The target, a GntR family transcriptional regulator from Streptococcus: MEAKERMISNPRYQRVAIGIAQRIADGKYQVGEKIKSRSTLASNFNVSPETARKAINVLDDLDIVRVKPGSGVVVTSREKAQEFLEQFETTTVLKSTKNDLNQSISRQKQELEKMSKLLDQFLSQSSLMHKKFPFEPFELVLDQRSPNINKSISELNFWHQTGATIIALKHQEELLLSPGPYATLQSGDTIYFIGDELAFSRVKNFFESP

The starting design, a 65-residue minibinder with three helices: SEERLLALFILLGSRLRKIARNADREDPETVARQRRQVMRGYRQLFREFGDEAERAFRRLRRRAS

Predicted complex (target, then binder):
Amino acid sequence: MEAKERMISNPRYQRVAIGIAQRIADGKYQVGEKIKSRSTLASNFNVSPETARKAINVLDDLDIVRVKPGSGVVVTSREKAQEFLEQFETTTVLKSTKNDLNQSISRQKQELEKMSKLLDQFLSQSSLMHKKFPFEPFELVLDQRSPNINKSISELNFWHQTGATIIALKHQEELLLSPGPYATLQSGDTIYFIGDELAFSRVKNFFESP
Amino acid sequence: SEERLLALFILLGSRLRKIARNADREDPETVARQRRQVMRGYRQLFREFGDEAERAFRRLRRRAS
């Protein structure tokens, strides 16, 4: 665990350990085979002997090789070499995926800011800003006592009955924008709607059961 | 329609401001969940109304240029 984290942060280390593990996984180094000396590996990978030793120690800690006295390194497990390579690739993919998600989030924030600015410009230039009625939606929490609960917007003929348009529905802490005509209105839901100055009272009366 | 788009944008903005006002009184996981809900709402608004909103905004930008 800790050895893998050290390796991710040190590219030279990483290259040597992965290179040896790959040769083991491919069968180029067989189990029981003695790998060349640390100095030869350092030369082959163009790294210092100390970097090669550290990489081999990581593989020893993971039971992929065993370091023997007299500078011998013996392959002990092909399967652990394969597992190491899979886990390392997964970690690298997760890091790349995290970076991609962060960039996507940043782009979405920029698009929201652009949209906010364009809507502000639209509102400041639009005659809608000078209308008597504000554009802030009304909201109403639905009560269990209403006979109009557990029916779809379409079944209720909601617009015809109230003159109001439902723009969003909150159900069990989930906000649902632009619910379709088959969405059902349940007790405890919050409906968000727009309409004229009488719309709130009409919607409220529609769901209140005398 | 244009009124529906504006109302949805106002709704999401109002909820985001409410979350910010209450952040110190709520546990961090509740605040994070509420923010994610609003961000999902903005993404849905973008996806469902993006073509119509973009056409309207292109008209406004041409007039401003």

The site combined a target helix bearing Leu112, Met115, Leu119 and Phe122, a loop running through Phe133 and Glu136, and strands carrying Ile167, Leu175 and Leu177. Residues numbered above 100 here are the target's, and the rest are the binder's. All structures and binding effects were computed, not measured.

Round 1 tried E2F+F9E+I10M+R40N, which ranked lower than the start. No reliable pose emerged. Phe9 had rested on Leu119, Ile10 on Phe135, and Arg40 had paired with Glu174, so the replacements may have disturbed both nonpolar packing and a salt bridge.

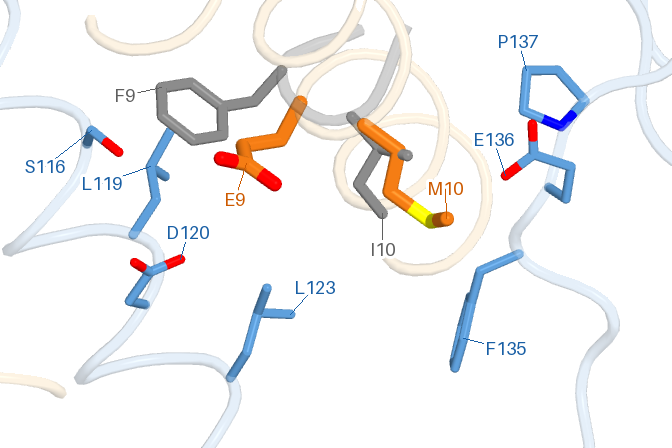
I10M and F9E near target Leu119 and Phe135, with old side chains gray, new ones orange and target residues blue. The close-ups each come from a single predicted structure, whose polar contacts are dashed; the description keeps to bonds found in a majority of the models.

In round 2, R4I+L8Q was predicted to boost binding. On the first helix, Ile4 kept arginine's contact with Ile167 and added Thr165. Gln8 lay against Ile167 and Leu177 as leucine had, but its amide also hydrogen-bonded to Ser178 and the Ile167 backbone, which a hydrocarbon side chain cannot do. This became the running best.

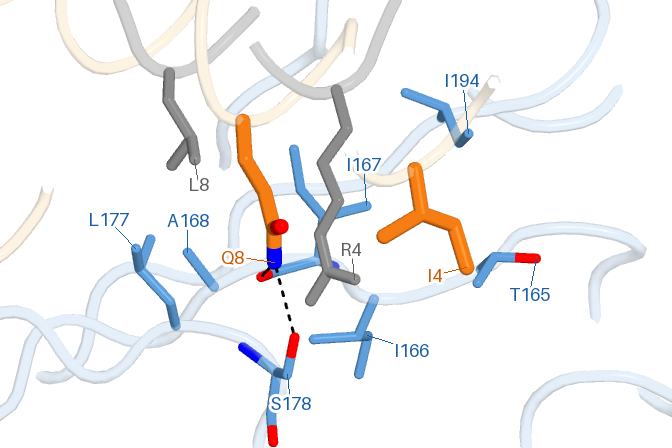
L8Q and R4I beside target Thr165, Ile167, Leu177 and Ser178.

Round 3's I4V+A7Q was predicted to be deleterious. The shorter Val4 no longer reached Thr165 or Ile167, and Gln7 found no lasting partner where alanine had grazed Phe135, Pro137, Ile167 and Ile194. The binder shifted, perhaps because that nonpolar spot had little room for glutamine.

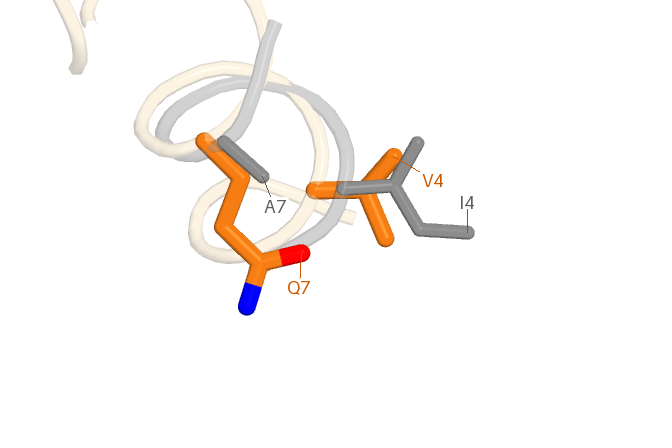
A7Q and I4V, with the old binder laid onto the new pose and no target residue close enough to draw.

Q8L+R15V+L16M+A64T, in round 4, ranked lower than the running best. Leu8 kept its packing but gave up glutamine's hydrogen bonds. Positions 15, 16 and 64 fell out of touch with Tyr192, Leu112 and Gln125 respectively, leaving several possible causes.

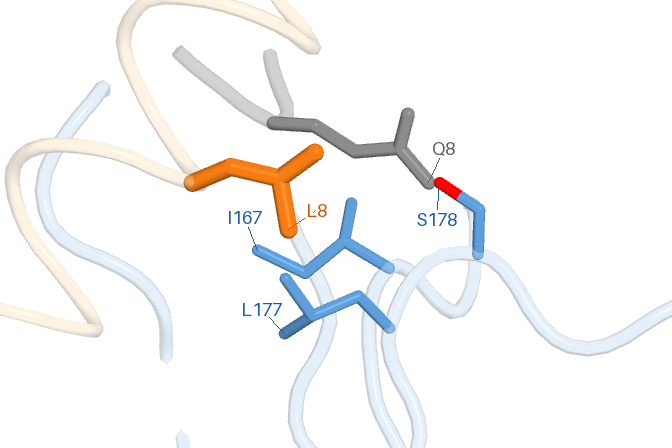
Q8L beside target Ile167, Leu177 and Ser178.

Round 5 brought I4R+Q8S+L16M+G41T, predicted to destabilize the complex severely. The binder could not be placed with confidence. Serine may have been too short to stand in for Gln8, and threonine added bulk where Gly41, on the second helix, had skimmed Leu177.

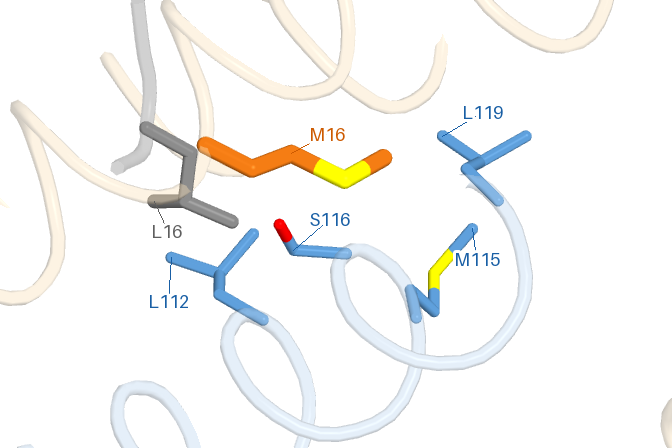
L16M near target Leu112, Met115 and Leu119.

Round 6 made L6M+I10S+G13F+Q34R, which was predicted to be beneficial. Where glycine had hardly met Leu119, the Phe13 ring lay against Phe122, Leu123 and Phe133, plausibly filling a hydrophobic gap. Ser10 traded isoleucine's Phe135 contact for Phe133, Glu136 and a hydrogen bond to the Pro134 backbone. Arg34 gained a salt bridge to Glu173, while Met6 stayed on Phe135. The pose moved, and all four replacements were carried forward.

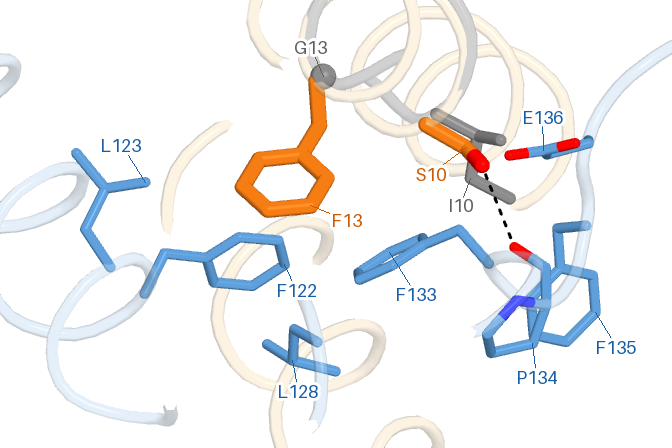
I10S and G13F among target Phe122, Leu123, Phe133 and Pro134, with the old binder laid onto the new pose.

For round 7, Y42L+F46Y was predicted to be neutral. On the second helix, position 42 moved from Met115 and Leu119 to Leu118, and position 46 from Met115 and Leu118 to Lys114. Apparently one set of contacts was about as good as the other, and the running best stayed.

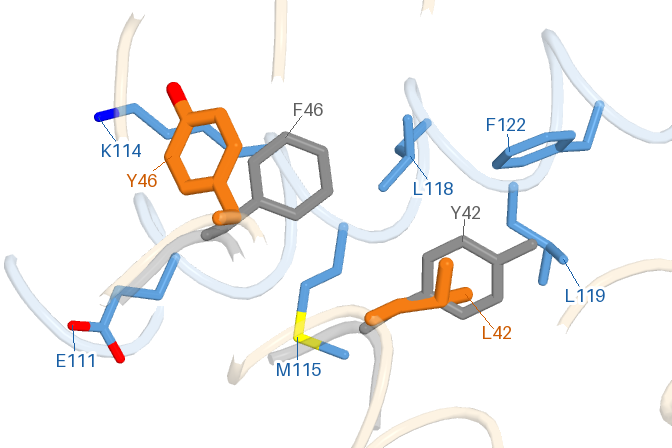
F46Y and Y42L along target Lys114, Met115, Leu118 and Leu119.

Q8R+F46E+F57M ranked far lower in round 8. Arg8 kept glutamine's hydrogen-bond partners and added the Leu177 backbone. However, Glu46 and Met57 lost the hold their aromatic predecessors had on Met115, Leu118 and Phe122, and the binder shifted. Stripping that hydrophobic face was a likely cost.

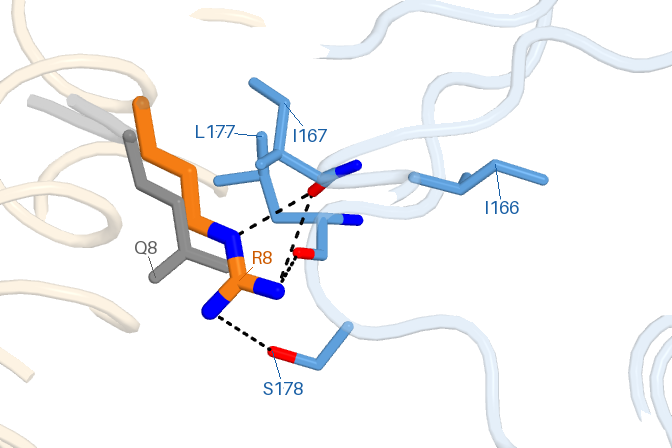
Q8R near target Ile167, Leu177 and Ser178, with the old binder laid onto the new pose.

Round 9's R40A+Q44E+L60Y was predicted to diminish binding sharply. Ala40 dropped the salt bridge to Glu174, and Glu44 lacked the amide donor that had bonded to the Leu177 backbone. On the third helix, Tyr60 met Gln121 instead of Pro134. In the altered pose, Ser10 also lost its hydrogen bond and Phe13 left Phe122.

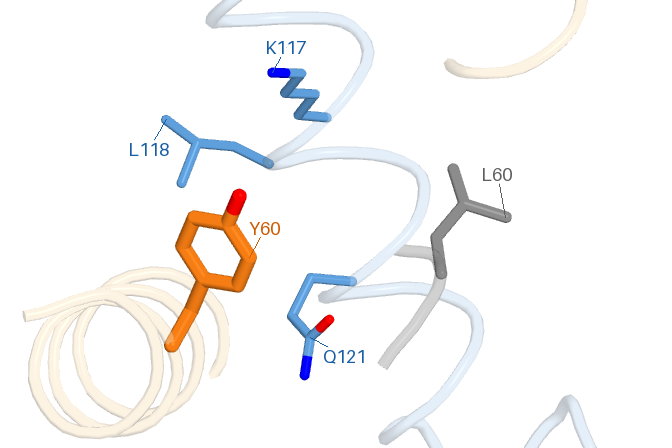
L60Y near target Lys117, Leu118 and Gln121, with the old binder laid onto the new pose.

In round 10, Q8D+R17Y was predicted to be strongly deleterious. There was no dependable pose to inspect. Arg17 had bonded to the Leu128 and Lys131 backbones and paired with Glu136, a role tyrosine would struggle to fill. Aspartate, for its part, is shorter than glutamine and lacks its hydrogen-bond donor.

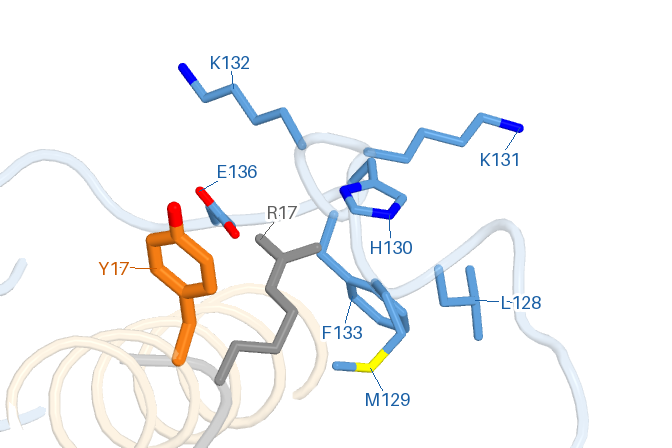
R17Y beside target Leu128, Lys131 and Glu136, with the variant laid onto the earlier design's pose.

Round 11 tested Q8L+F13G+Y42F, which ranked much lower. Leu8 again forfeited the hydrogen bonds, Gly13 vacated the patch formed by Phe122, Leu123 and Phe133, and the pose changed. Phe42 kept tyrosine's contacts with Met115 and Leu119, making it the least likely cause.

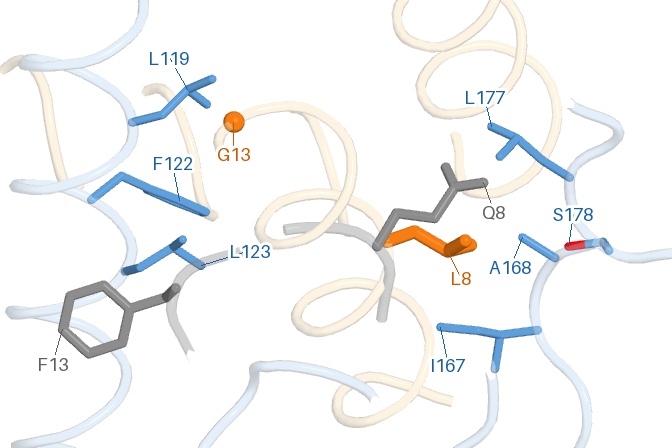
Q8L and F13G near target Phe122, Leu123, Ile167 and Ser178.

R15L+R61L, in round 12, was predicted to stabilize the complex. Arg15 had sat near the similarly charged Lys170, whereas Leu15 packed against Leu175, probably exchanging repulsion for a hydrophobic contact. Leu61 stayed on Phe122 but gave up arginine's hydrogen bond to Gln121. The pair joined the running best.

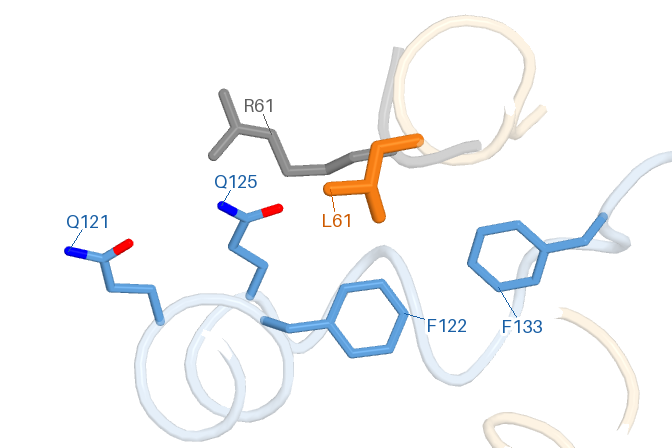
R61L beside target Gln121 and Phe122.

Round 13's L11W+Q44V was predicted to diminish binding greatly. Trp11 kept leucine's partners, Pro137 and Tyr192, and spread onto Ile167, Ala168, Leu175 and Leu177. Val44 touched Leu177 as glutamine had. These contacts did not explain the drop, though the large indole may have been a strained fit.

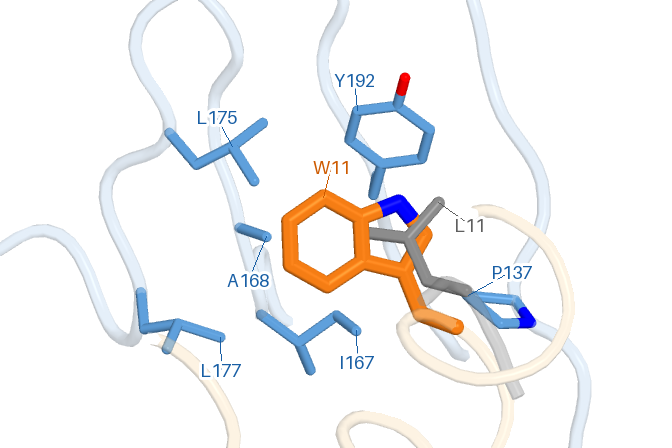
L11W among target Pro137, Ile167, Leu175, Leu177 and Tyr192.

In round 14, L11M+L12G+R40Q ranked far lower. Met11 added Leu177 to leucine's contacts, and positions 12 and 40 had only brushed the target beforehand. Gln8 lost its bond to Ser178, and glycine may have loosened the first helix, but the cause remained uncertain.

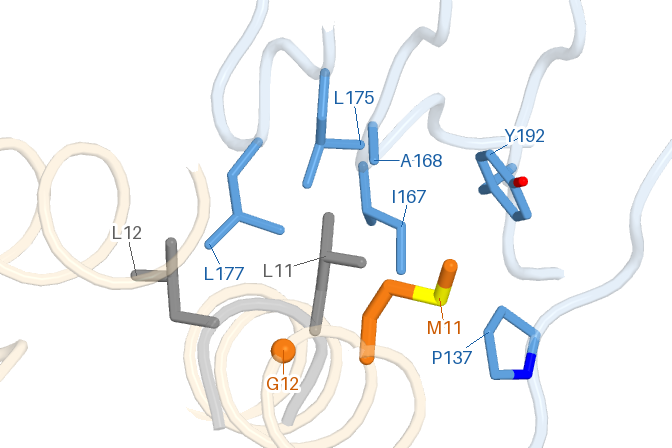
L11M and L12G near target Pro137, Leu177 and Tyr192.

Round 15 introduced K18R+Y42M+R43M, predicted to boost binding. Lys18 had scarcely reached Glu139, but arginine's broad guanidinium group bridged both Glu136 and Glu139. Met42 retained the Leu119 contact, and Met43 extended from Leu112 onto Met115, a suitably nonpolar surface. All three were kept.

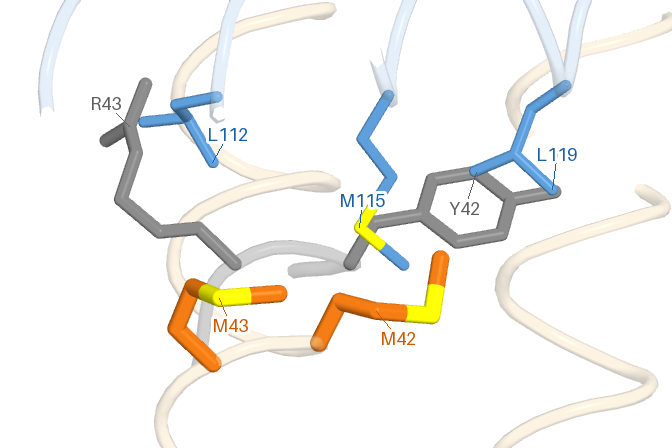
R43M and Y42M against target Leu112, Met115 and Leu119.

With Q8L+R18K+M43R, round 16 was predicted to destabilize the complex markedly. Leu8 lacked the bonds to Ile167 and Ser178, and Lys18 paired only with Glu139. Arg43 still lay on Leu112 and Met115, so the lost polar contacts offered the more visible explanation.

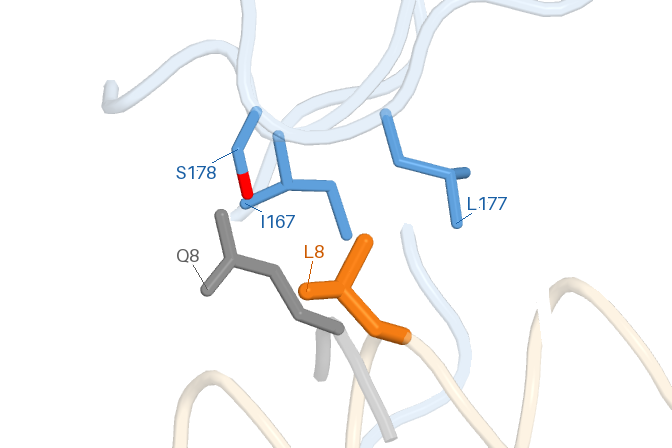
Q8L next to target Ile167, Leu177 and Ser178.

Round 17's E3D+S14D+R21D ranked lower. Ser14 had hydrogen-bonded to Glu136, and aspartate put a negative charge beside that carboxylate, probably repelling it. Asp3 lost glutamate's contact with Ile194, Asp21 lost arginine's bond to the Met129 backbone, and Arg18 let go of Glu136.

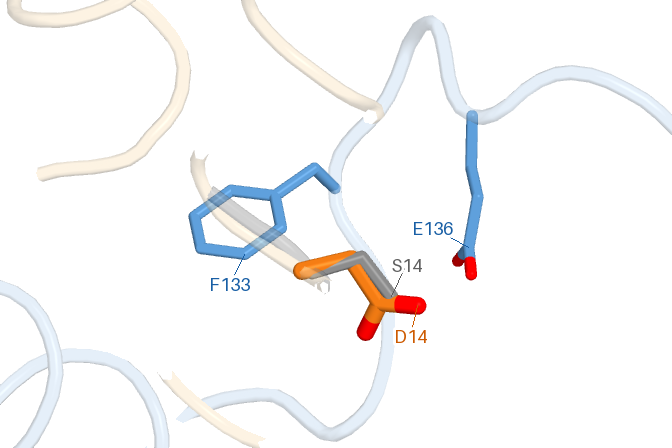
S14D beside target Phe133 and Glu136.

The overall best was the design from round 15, carrying R4I+L6M+L8Q+I10S+G13F+R15L+K18R+Q34R+Y42M+R43M+R61L. It ranked far higher than the start and had a confidently predicted interface.

Its sequence: SEEILMAQFSLLFSLLRRIARNADREDPETVARRRRQVMRGMMQLFREFGDEAERAFRRLLRRAS

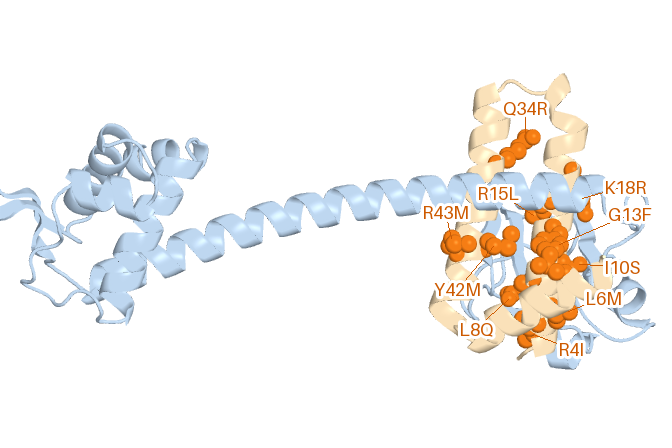
The whole final complex, with the target pale blue, the binder pale orange and side chains that differ from the start as orange spheres.

No replacement was tested alone, so the lessons are inferences. On the target's helix, the predictions favored hydrophobic cover: an aromatic ring at binder position 13 between Leu123 and Phe133, methionines at 42 and 43, phenylalanines at 46 and 57, and leucine at 61. Position 42 appeared fairly tolerant. On the strands, they favored isoleucine at 4, leucines at 11 and 15, and glutamine at 8 to bond with Ser178 and the Ile167 backbone. Every variant that replaced Gln8 ranked lower, even the one whose arginine kept those bonds.

Along the loops, the predictions favored hydrogen-bond donors and positive charge: serines at 10 and 14, arginines at 17 and 21 for the exposed backbone, and arginines at 18 and 34 for Glu136, Glu139 and Glu173. They disfavored designs that put acid beside Glu136 or on the hydrophobic helix face, kept positive charge near Lys170, placed glycine at 12 or 13, or added bulk at 7 or 11.